# Changing a minibinder against UPF0250 protein BegalDRAFT_0223

The target is the bacterial UPF0250 protein BegalDRAFT_0223.

Target sequence: MTPDENDELFNFPCEFPIKVMGFAELGFDALVIEIVQRHCQHELHKEAISLRTSSGGKYMAVTVTFTAHSREQLDALYQELTGHQKITMVL

Starting binder sequence: SRLARLIMVLFHIKKVIKTLKKFYRKLKKTGAAKKLINSAKNAIKESEKLYRRIAKTGNPVGGYAELPAILLKNFSDSEFDQFIDFAIQQ

Backbone model:
């Protein structure tokens, strides 16, 4: 595999949807938004955030679509999300 | 360190694959819709391919970004909802 193939997978800047899953309790969406916001240098607008409740209503997926500018930004964000006790699954 | 990042990325991917496999087995056992069973099977196959590529290249960067694409490609919105419910109850 070559470095050029990896660079071609990410045409920065690009729109990047990140979906984070956990319980649909009060504040889970705020938790996810706060983390993603700290890794973005631009304000996240409400249009960039999509909430999805499971059919049973017990959990939610928070999808944040943001502009990704570098691999380093994405890596740091995923590192923080995967290390968080309240985040069960990250897509 | 780069080694720590590689280990953590691979650990995360493997954990997601394990969750997908448990979901797949439950779907087969309970006689879920064939489409959903196939969606889970394909998500597992593609996630395992990602795992192997990262392990072979030693480059964990990008691996986080490709995993959501695999799941969104393979699951419809309703199928994904069922996976989310399952994953929370493990």
């Amino acid at each position: 595999m070559t470095p050029d193939e990896n660079d071609e997978l990410f045409n920065f800047p690009c729109e990047f949807p990140i979906k984070v899953m956990g319980f649909a309790e009060l504040g889970f969406d705020a938790l996810v938004i706060e983390i993603v916001q700290r890794h973005c240098q631009h304000e996240l607008h409400k249009e960039a955030i999509s909430l999805r409740t499971s059919s049973g209503g017990k959990y939610m997926a928070v999808t944040v679509t943001f502009t990704a500018h570098s691999r380093e930004q994405l890596d740091a964000l995923y590192q923080e999300l995967t290390g968080h006790q309240k985040i069960t699954m990250v897509l | 360190s780069r080694l720590a990042r590689l280990i953590m990325v691979l650990f995360h991917i493997k954990k997601v694959i394990k969750t997908l496999k448990k979901f797949y087995r439950k779907l087969k056992k309970t006689g879920a819709a064939k489409k959903l069973i196939n969606s889970a099977k394909n998500a597992i196959k593609e996630s395992e391919k990602l795992y192997r590529r990262i392990a072979k290249t030693g480059n964990p960067v990008g691996g986080y970004a490709e995993l959501p694409a695999i799941l969104l490609k393979n699951f419809s919105d309703s199928e994904f909802d069922q996976f989310i419910d399952f994953a929370i109850q493990q």

All structures and binding outcomes here are computational estimates, and none has been measured.

## 1. A65T and I84S

What happens with A65T in binder helix 3 and I84S in helix 4?

Result: The mutant is predicted to bind far more tightly and becomes the parent sequence, the basis for further changes. The starting binder has no reliable placement on the target. Now Thr65 rests against target Arg71, Leu74 and Asp75, while Ser84 meets target Lys19. Small hydroxyl-bearing side chains may suit these charged neighbours, but neither change can be credited alone.

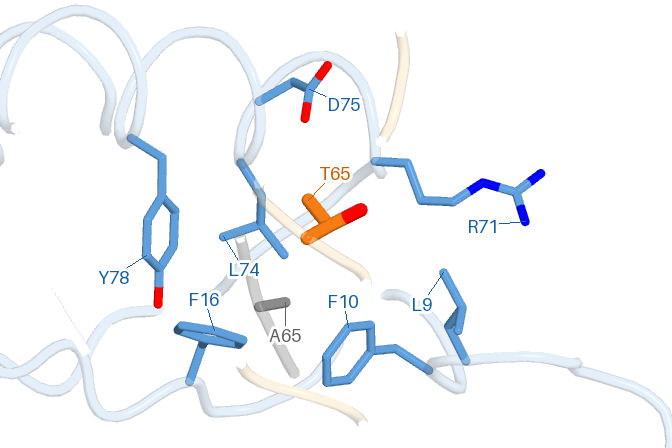
A65T near target Arg71, Leu74 and Asp75, with the old side chain gray, the new one orange and target residues blue. Dashes in these pictures mark polar contacts in a single prediction; the description keeps to bonds found in a majority of the models.

## 2. I88K

How does the binder respond to a positive charge in helix 4, through I88K?

Result: It is predicted to bind far more weakly, so the parent sequence stays. Ile88 nestles among target Thr53, Ser54, Tyr59, Met60 and Ala61, whereas Lys88 meets target Thr88 in a different binding arrangement. The original, partly hydrophobic pocket probably accommodates a charge poorly.

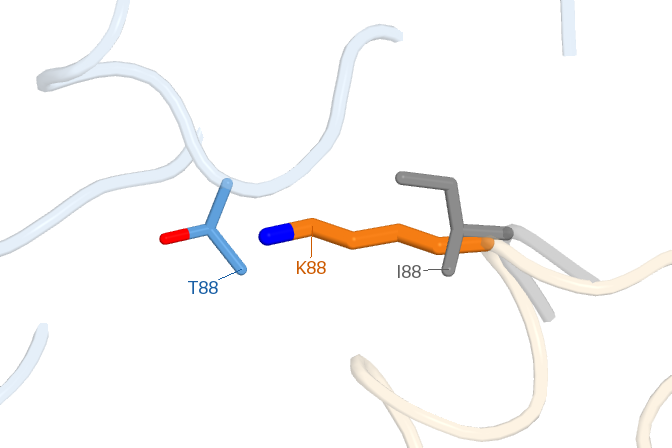
I88K beside target Thr88, with the old binder overlaid on the new pose.

## 3. A69Y and I88G

What follows when A69Y enlarges a helix 3 side chain and I88G removes one from helix 4?

Result: Predicted binding is weaker, and both changes are dropped. Gly88 only grazes target Met21 and Tyr59, and binder Gln89 loses its hydrogen bonds to target Ser55. Tyr69 keeps alanine's contact with target Leu9 but loses Phe10. An emptied pocket is a plausible cause, though the tyrosine may contribute.

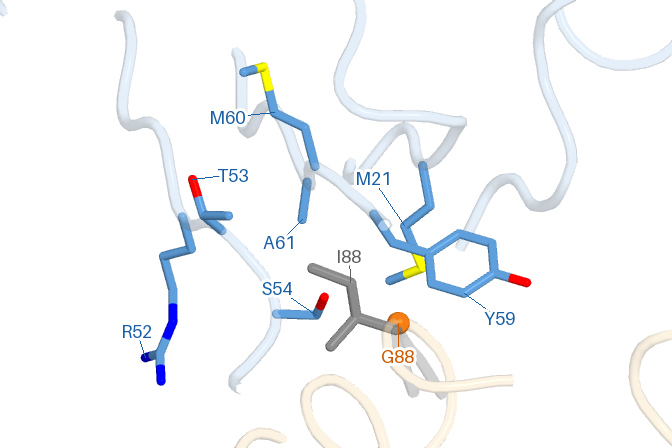
I88G among target Met21, Thr53, Tyr59 and Ala61.

## 4. H12L

What does H12L do in binder helix 1?

Result: This mutant is predicted to bind far more weakly and is set aside. His12 lies against target Thr82 and Val90, which leucine scarcely reaches. Binder Tyr64 also loses its hydrogen bond to target Thr82, suggesting that the flat, polar histidine ring helps organize this patch.

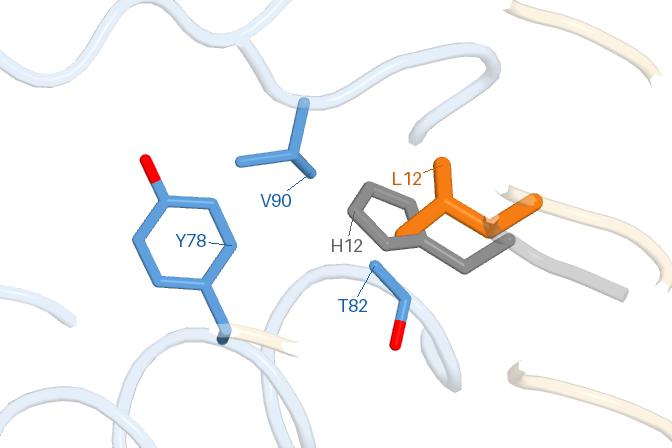
H12L with target Tyr78, Thr82 and Val90.

## 5. H12F and S84I

How does another ring, H12F, fare alongside the reversal S84I?

Result: Much weaker binding is predicted, and the parent sequence stands. Phe12 still contacts target Thr82 and Val90, while position 84 trades target Lys19 for Met21 and Tyr59. The binder shifts, gaining a salt bridge from its Arg5 to target Asp75 but losing hydrogen bonds from Lys15 and Gly62 to target Thr88 and Asp75, respectively. Either change could be responsible.

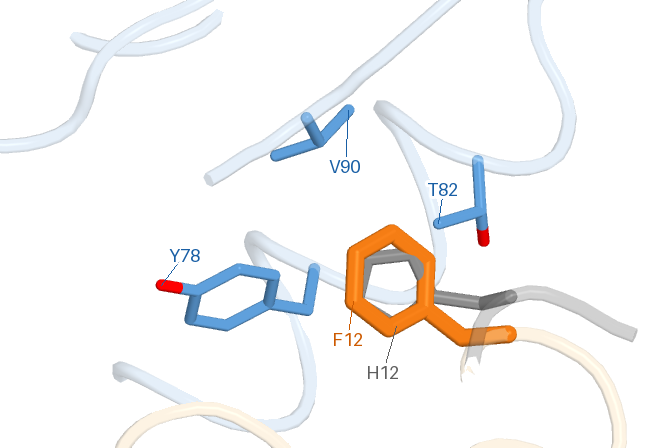
H12F beside target Tyr78, Thr82 and Val90.

## 6. M8V

What is the effect of shortening a helix 1 side chain with M8V?

Result: Predicted binding is about the same, and Met8 stays. Methionine only brushes target Gln79, Thr82 and Gly83, and valine brushes just Thr82. There seems to be little contact to lose here.

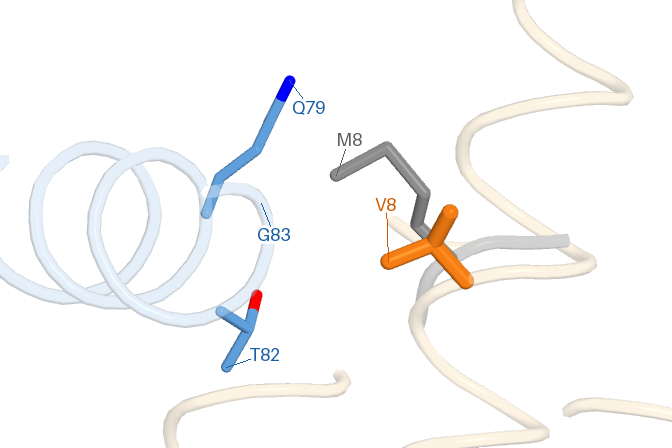
M8V near target Gln79, Thr82 and Gly83.

## 7. K15R and I88Q

What comes of pairing K15R in helix 1 with I88Q in helix 4?

Result: The mutant is predicted to bind far more weakly and is not kept. Like lysine, Arg15 contacts target Met89 and hydrogen-bonds to the Thr88 backbone. Gln88, however, engages only target Met21 and Ala61, and binder Gln89 loses its hold on target Ser54 and the Ser55 backbone. The losses point toward the polar glutamine at 88, without isolating it.

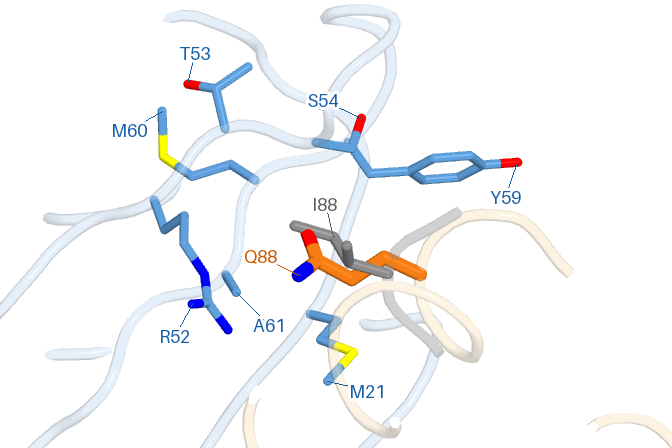
I88Q with target Met21, Ser54, Tyr59 and Ala61.

## 8. I88H and Q89S

How do the adjacent changes I88H and Q89S affect the end of helix 4?

Result: Binding is predicted to weaken, so the parent sequence remains. His88 fills the pocket and hydrogen-bonds to the target backbone at Arg52, Ser54, Tyr59 and Ala61. The shorter Ser89 gives up glutamine's contacts with target Ser54 and Ser55, and binder Gly62 loses its bond to target Asp75. The new bonds may not repay those losses and the cost of burying a polar ring.

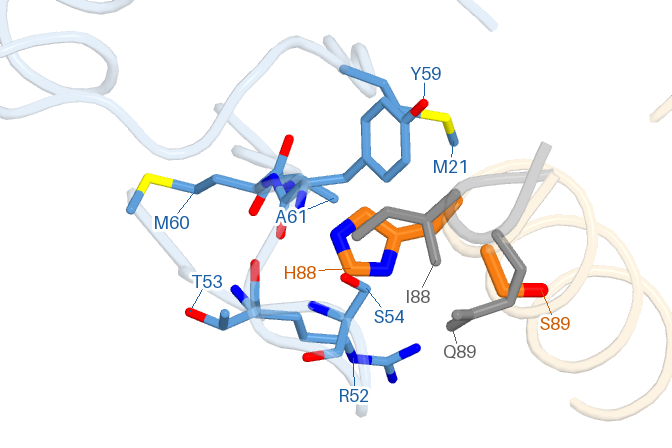
I88H and Q89S near target Arg52, Ser54, Tyr59 and Ala61.

## 9. I88L

What does moving a side-chain branch, through I88L, do?

Result: The mutant is predicted to bind more tightly and becomes the parent sequence. Leu88 keeps all of isoleucine's partners and adds target Met21 and Arg52. The two side chains match in size and are both hydrophobic, so the gain probably comes from shape: leucine branches farther from the backbone.

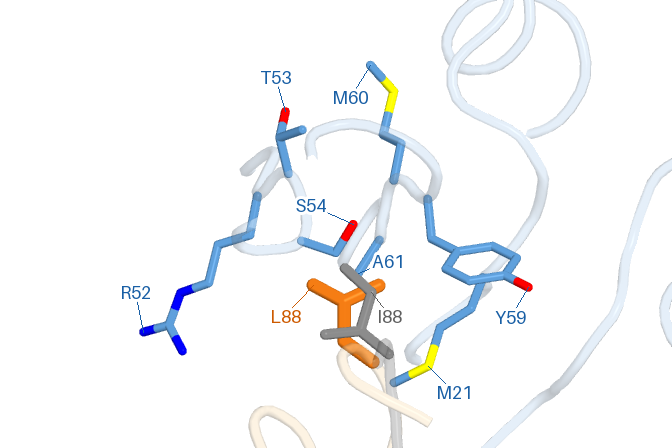
I88L among target Met21, Arg52, Tyr59, Met60 and Ala61.

## 10. Q89N

How does a shorter amide, Q89N, behave at the end of helix 4?

Result: Predicted binding is essentially unchanged, and Gln89 is retained. Both amides lean on target Ser54 and hydrogen-bond to Ser55, including its backbone. Either length appears to serve.

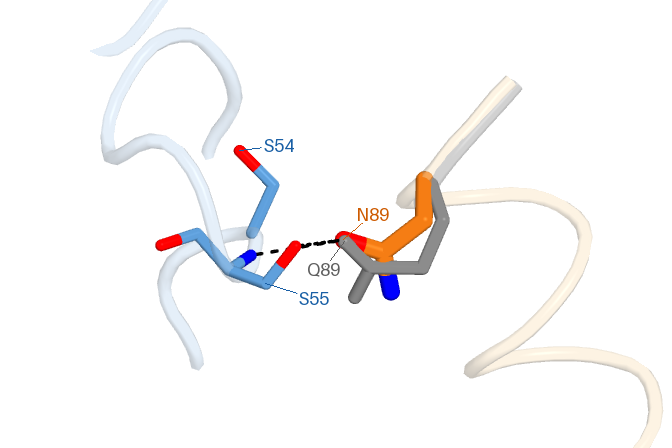
Q89N beside target Ser54 and Ser55.

## 11. L71A and L88Y

What happens when L71A in helix 3 accompanies L88Y?

Result: Far weaker binding is expected, and neither change is carried forward. Tyr88 hydrogen-bonds to the backbone of target Thr53 and Ser54 but loses Arg52, while binder Gln89 loses its bonds to target Ser55. The bulky ring may displace its neighbour. Ala71 gives up only a faint contact with target Leu91, though it might also loosen the binder's own fold.

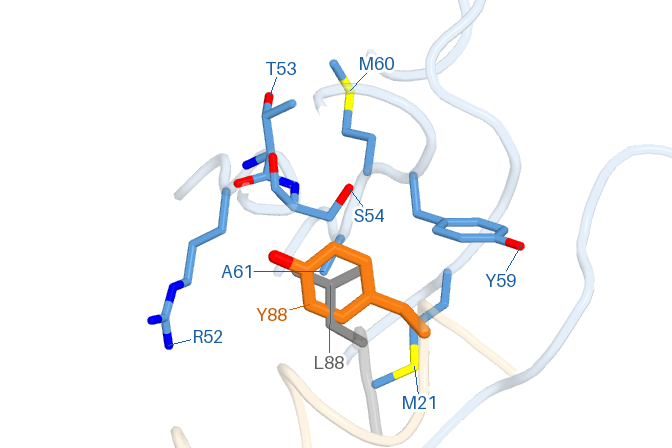
L88Y with target Arg52, Thr53, Ser54 and Tyr59.

## 12. V61D and P68T

What comes of V61D in a binder loop together with P68T in helix 3?

Result: Tighter binding is predicted, making this the parent sequence. Pro68 sits against target Phe16 and Tyr78; threonine keeps Phe16, adds Phe10 and hydrogen-bonds to Tyr78. Position 61 skims target Asp75 before and after. Elsewhere, binder Met8 and Tyr64 engage target Gln79, and binder Val16 reaches target Met89. Threonine's hydroxyl offers the more visible explanation, but Asp61 may contribute.

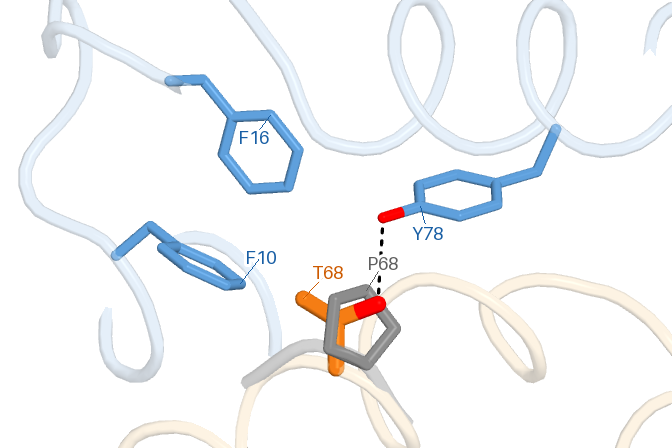
P68T among target Phe10, Phe16 and Tyr78.

## 13. K15N and V16Y

How does helix 1 respond to K15N and V16Y?

Result: This mutant is predicted to bind more weakly and is discarded. Asn15 lacks lysine's hydrogen bond to the target Thr88 backbone and hardly reaches Met89. Tyr16 keeps valine's partners, target Met89 and Leu91, but binder Phe83 loses Leu91. Shorter reach at 15 or crowding at 16 could explain the decline.

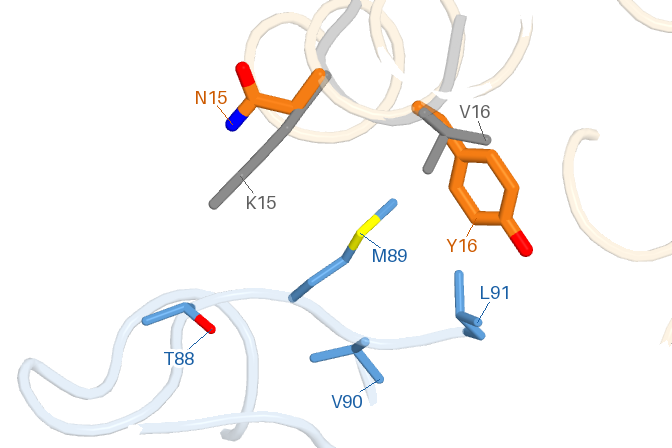
V16Y and K15N along target Thr88, Met89, Val90 and Leu91.

## 14. K15L and L72V

What do K15L in helix 1 and L72V in helix 3 do together?

Result: The mutant is predicted to bind about as tightly as the parent sequence, which stays. Leu15 keeps target Met89 but loses the Thr88 hydrogen bond, and Val72 falls short of target Phe10. Binder Thr19 takes over from Val16 against target Met89. In this combination, both the lysine's bond and the Phe10 contact seem dispensable.

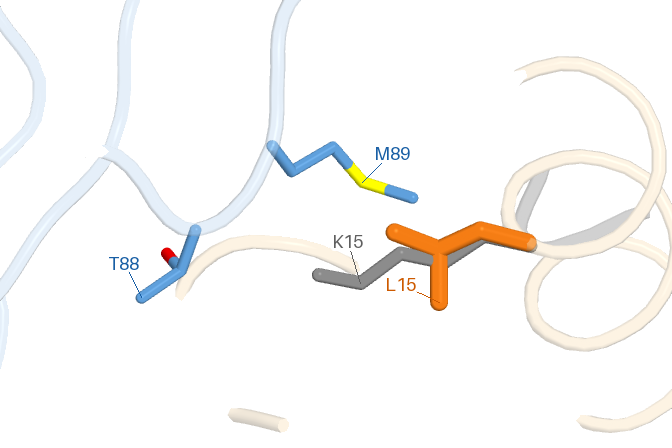
K15L beside target Thr88 and Met89.

## 15. T65A and L88I

What follows from restoring two starting residues with T65A and L88I?

Result: Predicted binding is far weaker, so Thr65 and Leu88 remain. In the parent sequence, Thr65 contacts target Phe10 and Arg71 and hydrogen-bonds to Asp75 through both side chain and backbone; alanine keeps only Phe10. Ile88 loses target Arg52 and Met60, and binder Tyr64 loses its bond to target Gln79. Both reversals probably cost something.

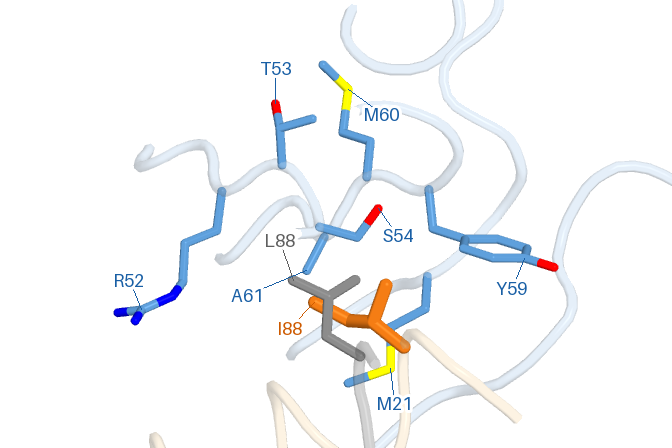
L88I with target Met21, Arg52, Tyr59 and Met60.

## 16. L72Q

What is the effect of a polar side chain in helix 3, through L72Q?

Result: The binder is predicted to bind far more weakly, and Leu72 stays. Leucine rests on target Phe10, whereas the mutant docks differently, with Gln72 grazing target Lys19. Since valine also loses Phe10 in mutant 14 without a net penalty, polarity is a likelier cause than the missing contact.

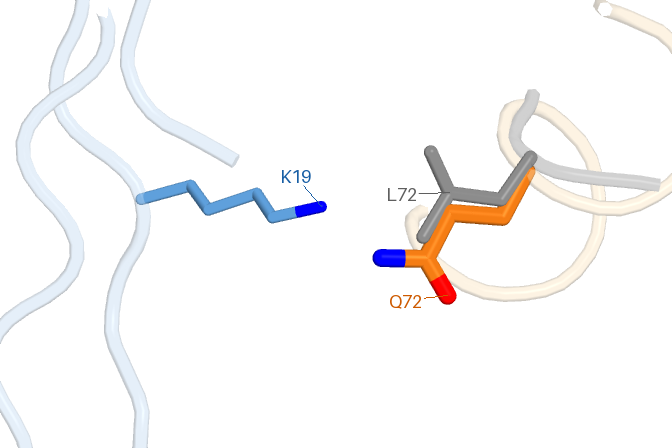
L72Q near target Lys19, with the old binder overlaid on the new pose.

## 17. G62K and S84F

How do two larger side chains fare, G62K in the loop and S84F in helix 4?

Result: Predicted binding holds about level, and the parent sequence is kept. Lys62 trades glycine's backbone bond to target Asp75 for one to Arg71 and adds a salt bridge to Asp4. Phe84 keeps target Lys19 and adds Met21, Arg52 and Ala61. Losses may offset these gains: binder His12, Val16 and Asp81 part from target Val90, Met89 and Lys19, respectively.

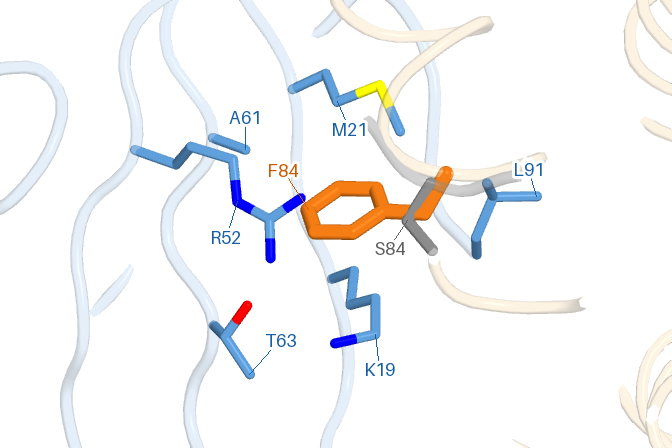
S84F among target Lys19, Met21, Arg52 and Ala61.

## The final design and what the target wants

The best design overall is mutant 12, carrying V61D, A65T, P68T, I84S and I88L. It is predicted to bind far more tightly than the starting binder, with a confidently modelled interface.

Final sequence: SRLARLIMVLFHIKKVIKTLKKFYRKLKKTGAAKKLINSAKNAIKESEKLYRRIAKTGNPDGGYTELTAILLKNFSDSEFDQFSDFALQQ

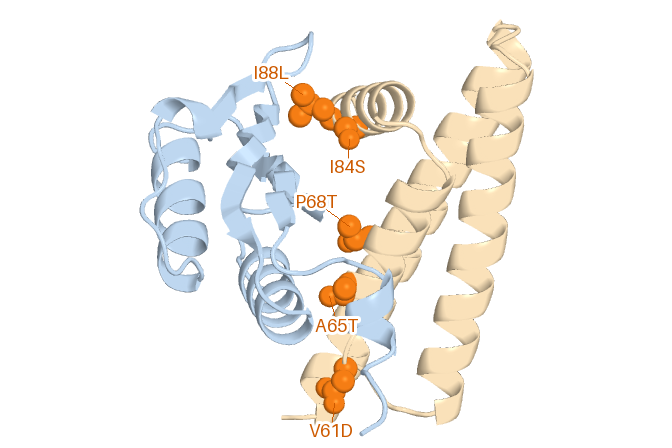
The final complex, with the target pale blue, the binder pale orange and side chains that differ from the start as orange spheres.

In binder helix 4, the predictions favor leucine at 88, in the pocket lined by target Met21, Arg52, Tyr59, Met60 and Ala61. Isoleucine and lysine do less well, as do the paired mutants carrying glycine, glutamine, histidine or tyrosine there. An amide at 89 suits target Ser55. Binder Asp81 and Asp85 form salt bridges with target Lys19 and Arg52, though neither is tested by a change.

In helix 3, the favored design has threonines at 65 and 68, hydrogen-bonding to target Asp75 and Tyr78, although each arrives with another change. Binder Tyr64 bonds to target Gln79 and Thr82, and position 72 appears to need a hydrophobic side chain. In helix 1, the predictions favor histidine at 12 and allow some latitude at 8 and 15.

The models argue against charge at 88, polarity at 72 and leucine at 12, and against adding hydrogen bonds or bulk at the expense of neighbouring contacts.